# Mutating a helical minibinder against the zinc uptake regulator

The binder covered a mostly helical surface of the zinc uptake regulator, a bacterial transcriptional regulator of the Fur family. Tyrosines and adjacent prolines lie there among charged side chains, with strands and a loop completing the site.

Target sequence: MSTPKELQFIRGEHDHELCISSAMANAEQLCQQRGQRFTTLRRRVFELVWQQHRPIGAYEVLEKLQVDGRAAPPTVYRALDFLLDLGLIHRINSLNAYVGCVHPEYPHDGHFFICESCKAFAELDSPLITKAIEQSAADVDFEVHQHTVEIMGLCPRCRIKICREDT

Starting minibinder, 66 residues: SELKFLEKIRRLVHDVGYQDPYLLERLKPLLERIAEMAGGEVAELAREIVEEVEEFLEYIEERARR

Computed backbone of the complex, before any changes:
């Protein structure tokens, strides 16, 4: 098992202004390459997802857009679908929430450790997990098109806090 | 309060959205009943949520045809 220093939970709220600028430029380029319009609404939804230091739900995106005076609800979900389909954001299904994709330029499956207590998450890049999934699928002649791995538990900080067994 | 409860339902509707049409279909008649029985801001919020549920159900149908 890796030590805690090898997995970086997103307490590492690194400089998001630089990440947002790069992510926006990559999104504009990808949309142009695919002949897709990166409309003002799609751009604003993308920016809102990236501005959070944590996964954000669709309702919170809608609330923030309504402060801007811009949103009807169906247009928000269509924008989120657009961003998902292009791989510009990921959905964490167990949280019903979204995160930005750092590397939208190549396909990858989302593997996450998610803290049930504080919602901190770490992206898990494990070739062993991918290989095990692919080998298990091959054993039953199943063709894998995509997979998502979301592992719920407690981050190291919350394990210390909650592991006290007094009630 | 009834308003805080409805806001929690609204958040659930939006966060789950088109991922669970069974939840939406079960919630709709309950929200319609609240809109008919309540007054003031509670009824208005319930009606707004019903409209949003209807838009989600319509979007689910649109998406299924793609």
């Amino acid at each position: 098992m890796s030590t805690p220093k090898e997995l970086q939970f997103i307490r590492g709220e690194h400089d998001h202004e630089l990440c947002i600028s790069s992510a926006m430029a990559n999104a504009e380029q990808l949309c142009q390459q695919r002949g897709q319009r990166f409309t003002t609404l799609r751009r604003r939804v993308f920016e809102l997802v990236w501005q959070q230091h944590r996964p954000i739900g669709a309702y919170e995106v809608l609330e923030k857009l309504q402060v801007d005076g811009r949103a009807a609800p169906p247009t928000v979900y269509r924008a989120l679908d657009f961003l998902l389909d292009l791989g510009l954001i990921h959905r964490i299904n167990s949280l019903n929430a979204y995160v930005g994709c750092v590397h939208p330029e190549y396909p990858h499956d989302g593997h996450f450790f998610i803290c049930e207590s504080c919602k901190a998450f770490a992206e898990l890049d494990s070739p062993l997990i991918t290989k095990a999934i692919e080998q298990s699928a091959a054993d039953v002649d199943f063709e894998v098109h995509q997979h998502t791995v979301e592992i719920m538990g407690l981050c190291p900080r919350c394990r210390i806090k909650i592991c006290r067994e007094d009630t | 309060s009834e308003l805080k409860f409805l806001e929690k339902i609204r958040r659930l509707v939006h966060d789950v959205g088109y991922q669970d049409p069974y939840l939406l279909e079960r919630l709709k008649p309950l929200l319609e009943r609240i809109a008919e029985m309540a007054g003031g801001e509670v009824a208005e919020l319930a009606r707004e949520i019903v409209e949003e549920v209807e838009e989600f159900l319509e979007y689910i149908e649109e998406r299924a045809r793609r």

All structures and effects on binding described here came from a structure prediction model, so they are plausible estimates rather than measurements. Each variant was made from the best design so far, called the reference, and compared with it. Mutations always refer to the binder.

## E52Y+E62D

E52Y+E62D appeared to impair predicted binding. In binder helix 3, one glutamate became aromatic and another was shortened. Neither the starting design nor the variant could be placed reliably on the target, so contacts offered no explanation. The start remained the reference.

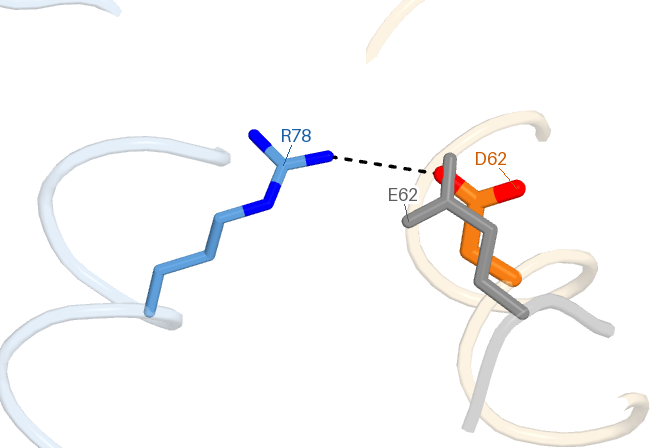
E62D is shown with target R78, the old side chain in gray, the new one in orange and the target in blue. These views use one predicted model apiece and draw its polar contacts as dashes; only those that persist from model to model count as bonds in the text.

## R11Y+D15W

With R11Y+D15W, the modelled binder may well have bound less avidly. Opposite charges on helix 1 gave way to bulky aromatic rings. The placement stayed uncertain, leaving no structural account of the loss, and the pair was dropped.

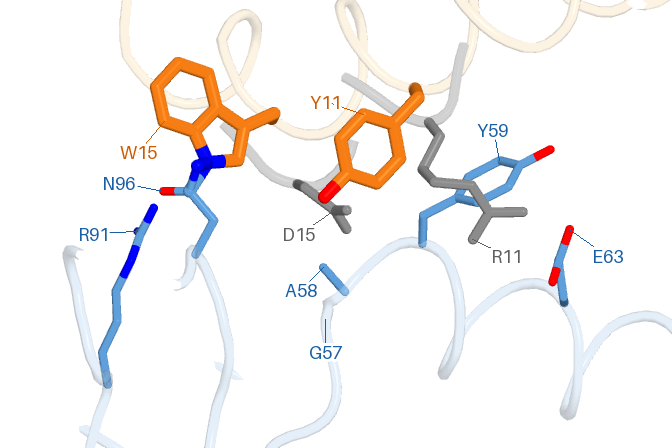
D15W and R11Y are shown with target G57, A58, Y59, E63, R91 and N96.

## E48R

Predicted affinity for the E48R variant went up, and it became the reference. The binder now settled into a defined position, although R48, on its helix 3, made no consistent contact with the target. The charge reversal may have acted through overall electrostatics or the binder's own fold.

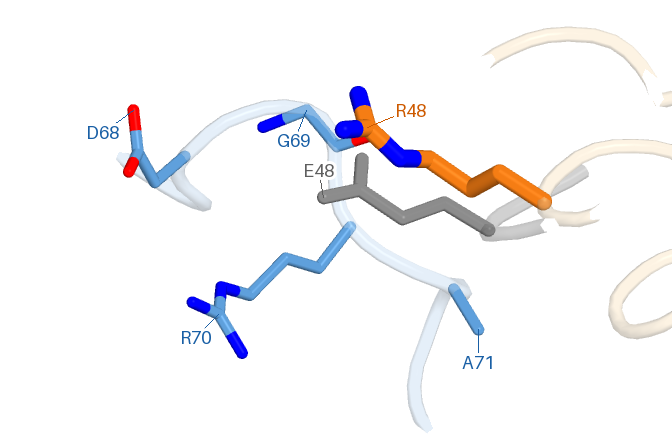
E48R is shown with target D68, G69, R70 and A71.

## E52R+E55L

E52R+E55L seemed to hurt computed binding badly and was discarded. Neither helix 3 glutamate had held a steady target contact, yet replacing them left the binder without a reliable placement. No lost interaction accounted for this, and the two mutations could not be judged separately.

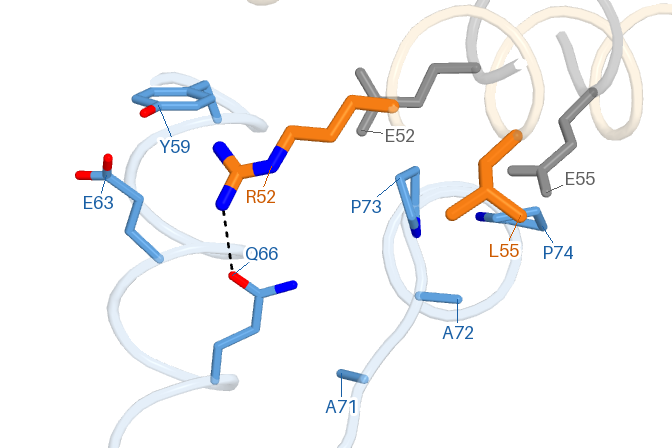
E52R and E55L are shown with target Y59, E63, Q66, P73 and P74.

## E7D+Y59L

The model suggested that E7D+Y59L left affinity about where it was. On helix 1, binder E7 had hydrogen-bonded to target Y59, which the shorter aspartate hardly reached. On helix 3, the binder's own Y59 had rested against target R78 and hydrogen-bonded to target D81, whereas leucine lay against target P74 and R78.

Elsewhere, binder R11 gained a salt bridge to target E63, and binder V16 met target N96. These gains may have offset the lost hydrogen bonds. The reference was unchanged.

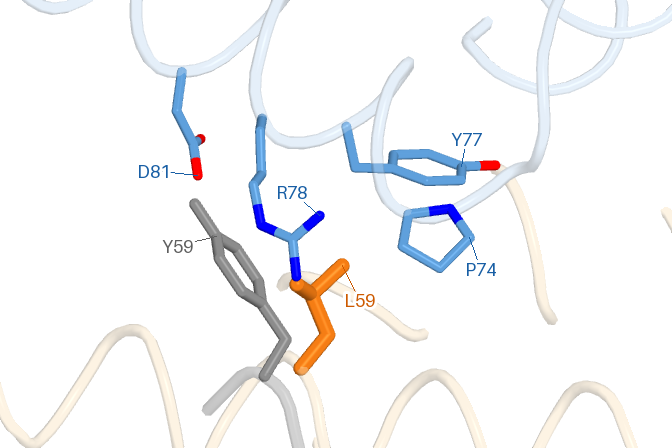
Y59L is shown with target P74, Y77, R78 and D81.

## E52M+R63L

E52M+R63L appeared to weaken predicted binding severely and was rejected. Binder R63, near the end of helix 3, had formed a salt bridge with target D81, while binder E52 had no regular partner. The variant no longer docked in a defined way. Loss of the charge pair was a plausible cause, though E52M may have contributed.

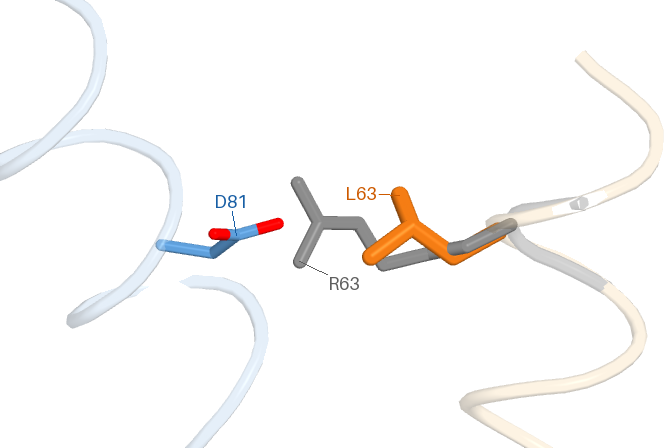
R63L is shown with target D81, with the variant laid onto the earlier design's pose.

## Q19D+E52D

With Q19D+E52D, the binder was predicted to bind far less avidly, and neither mutation was kept. Binder Q19, on helix 1, had leaned against target R91, and binder E52 had no stable contact. An aspartate near an arginine might look attractive, but the placement became uncertain. Aspartate is shorter than either original residue and less favorable in helices, which could have mattered at both positions.

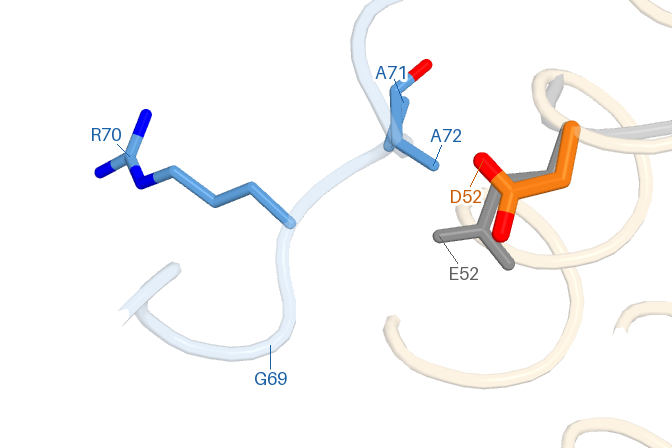
E52D is shown with target G69, R70, A71 and A72, with the variant superimposed on the earlier design's pose.

## Y18R+E55S

Predicted affinity rose with Y18R+E55S. On helix 1, binder Y18 had hydrogen-bonded to target D81. Arginine made a salt bridge there instead, despite lying near the like charge of target R91. On helix 3, binder S55 touched target P74, where glutamate had found no lasting contact.

Binder R10 also gained a salt bridge to target E63, binder R48 hydrogen-bonded to target Q66, and binder H14 shifted its packing from target Y77 to target L62. The benefit could have arisen anywhere in this rearrangement. Both mutations joined E48R in the reference.

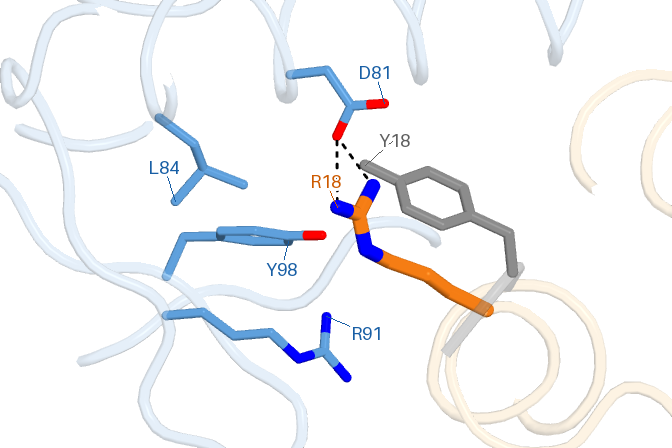
Y18R is shown with target D81, L84, R91 and Y98.

## E7V

E7V seemed to hurt modelled binding and was set aside. Valine only grazed target Y59, losing the glutamate's hydrogen bond. Aspartate had lost that bond too without a net penalty, but in an earlier reference and alongside Y59L. The bond may have been compensated then, or a polar, acidic side chain may itself be useful here.

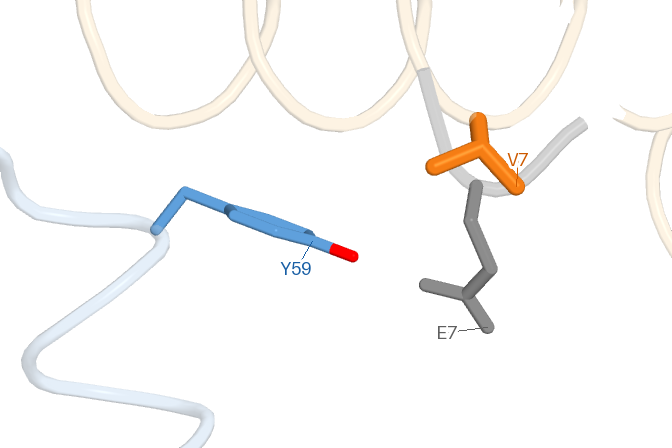
E7V is shown with target Y59.

## F56W+R63N

The model put affinity far lower after F56W+R63N, so the reference stood. On helix 3, binder F56 had packed against target Y77, and binder R63 had paired with target D81. The variant had no dependable binding position. Tryptophan may have been too bulky, and asparagine could not supply the positive charge, but these effects were not separated.

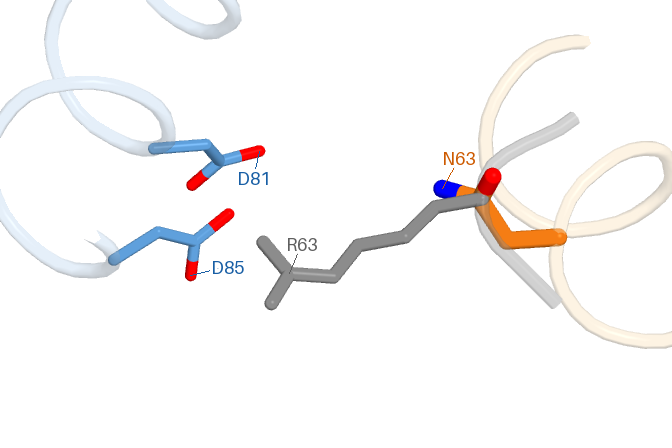
R63N is shown with target D81 and D85.

## R10M

R10M appeared to impair predicted binding greatly and was not retained. Binder R10, on helix 1, had lain against target Y59 while forming a salt bridge with target E63. With methionine, the complex became poorly defined. Methionine preserves a long, flexible chain, so this single mutation suggested that the arginine's charged tip was important.

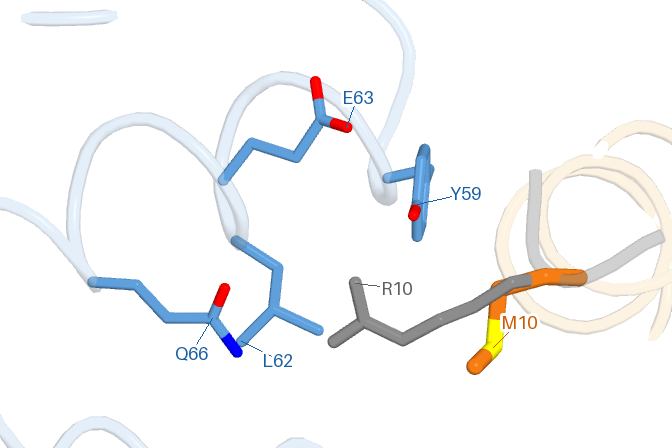
R10M is shown with target Y59, L62, E63 and Q66.

## S55Q+F56V

With S55Q+F56V, the modelled binder may well have bound much more avidly. Binder Q55 reached across target P73 and P74, where serine had met only the latter. Binder V56 kept the contact with target Y77 using a smaller side chain.

Binder Y59 gained packing against target P74. Binder R18 gave up its salt bridge with target D81 to lie against target Y77 and hydrogen-bond to target Y98, while binder R48 lost its bond to target Q66. More reach at position 55 and less bulk at 56 perhaps let the helices seat better, though neither was tested alone. Both were carried forward.

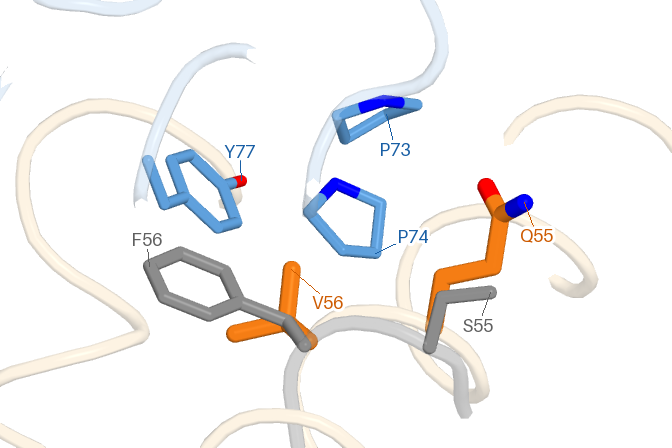
S55Q and F56V are shown with target P73, P74 and Y77.

## V16Q+Y59F

Predicted affinity for V16Q+Y59F stayed about the same, and the reference was kept. On helix 1, binder Q16 contacted target N96 as valine had. Binder F59 retained the packing against target P74 and Y77 but lacked the hydroxyl that had bonded to target D81. As with leucine earlier, that hydrogen bond looked dispensable.

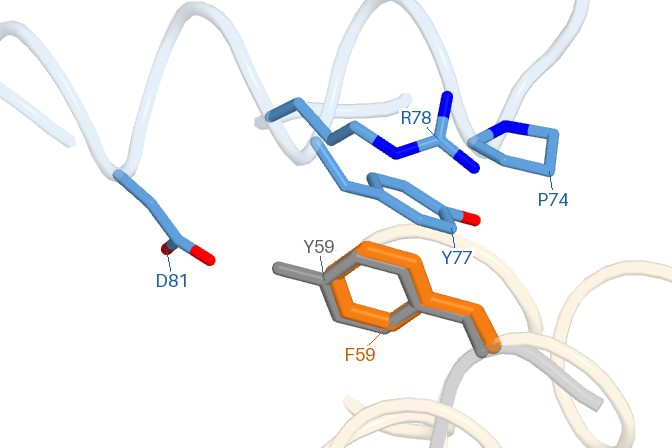
Y59F is shown with target P74, Y77, R78 and D81.

## R11F+R18M

R11F+R18M seemed to reduce computed binding and was dropped. Binder F11 still lay against target Y59, and binder M18 against target Y77, but the hydrogen bond to target Y98 was gone. New contacts from binder D15, R48 and E52, to target Y59, Q66 and P73 respectively, did not make up the difference. The cost may have come from the missing bond or from removing positive charge from helix 1.

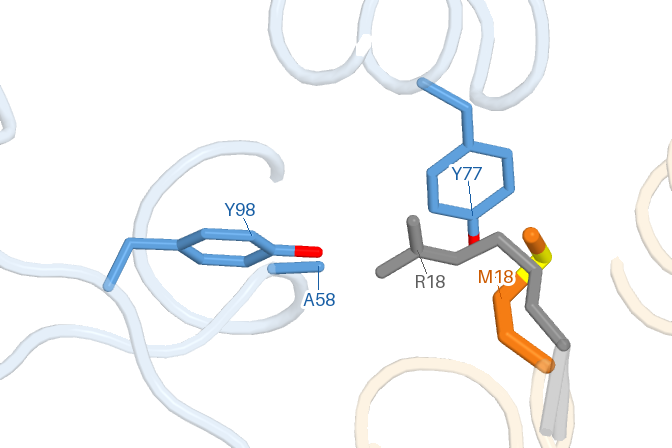
R18M is shown with target A58, Y77 and Y98.

## Y59V

The model suggested that Y59V left affinity much lower, and it was rejected. Valine still touched target P74 and Y77. It lost the hydrogen bond to target D81, but so had the tolerated leucine and phenylalanine, making its short, β-branched shape the likelier problem.

The effects extended to helix 1. Binder R10 traded its salt bridge with target E63 for a hydrogen bond to target Q66. Binder D15 lost its contacts with target G57 and the A58 backbone and bonded to target N96, while binder V16 met target A58. A larger side chain at binder position 59 may therefore help align the whole interface.

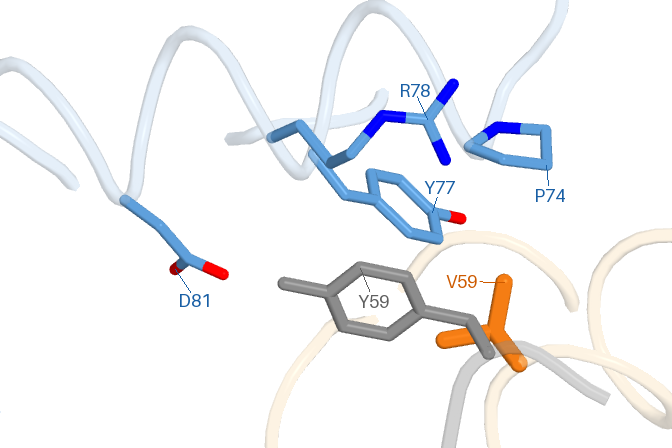
Y59V is shown with target P74, Y77, R78 and D81.

## D15F+E62K

D15F+E62K appeared to damage predicted binding heavily and was not adopted. Binder D15 had nestled against target G57 and hydrogen-bonded to the backbone of target A58 and Y59, while its own backbone bonded to target R91. Phenylalanine, lacking the carboxylate, instead packed against target N96 and made a backbone hydrogen bond to it.

On helix 3, E62K abolished a salt bridge with target R78, and the lysine found no steady partner. Binder R10 again switched from target E63 to Q66, and binder E52 touched target P73. Either mutation could have caused much of the loss.

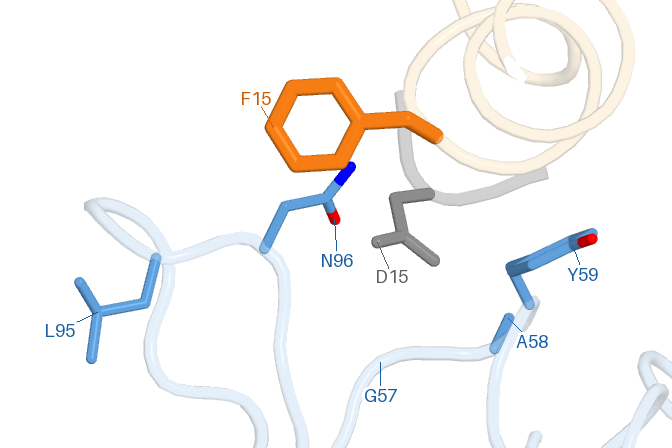
D15F is shown with target G57, A58, Y59, L95 and N96.

## Y18R+E48R+E55Q+F56V

The best design overall came from the S55Q+F56V variant and differed from the start by Y18R+E48R+E55Q+F56V. It was predicted to bind far better than the starting design, with a confidently modelled interface.

Final sequence: SELKFLEKIRRLVHDVGRQDPYLLERLKPLLERIAEMAGGEVAELARRIVEEVEQVLEYIEERARR

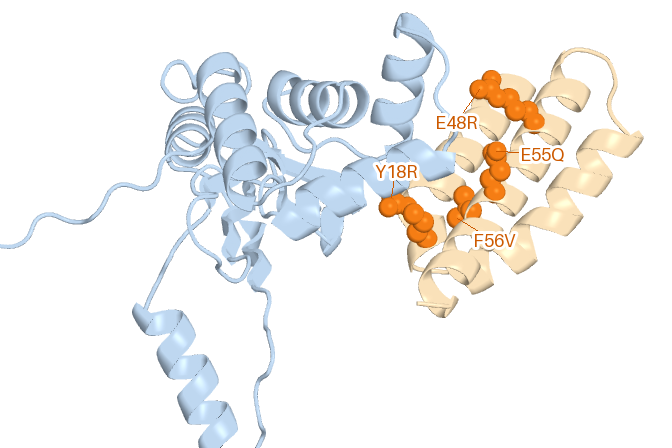
The whole final complex is shown with the target in pale blue, the binder in pale orange and the side chains that differ from the start as orange spheres.

## What this target wants from a binder

On binder helix 1, the predictions favored polar and charged side chains with specific partners. Single mutations supported glutamate at 7, bonding to target Y59, and especially arginine at 10, pairing with target E63. Paired mutations supported aspartate at 15, against the backbone of target A58 and Y59, and arginine at 18, against target Y77 and Y98. Binder H14 sat among target Y59, L62, P73 and Y77 but was never varied.

On binder helix 3, they favored close packing over target P73, P74 and Y77, with glutamine at 55, valine at 56 and a large hydrophobic residue at 59, whose hydroxyl seemed optional. Beside that patch, binder E62 and R63 complemented target R78 and D81, although neither was mutated alone. Arginine at binder position 48 helped without a lasting contact.

The predictions argued against hydrophobic replacements for the charged contacts on helix 1, valine at binder position 59, and removing the charge pairs at the end of helix 3. Binder E52 also deserves caution: every variant that changed it fared worse, though always with a second mutation present.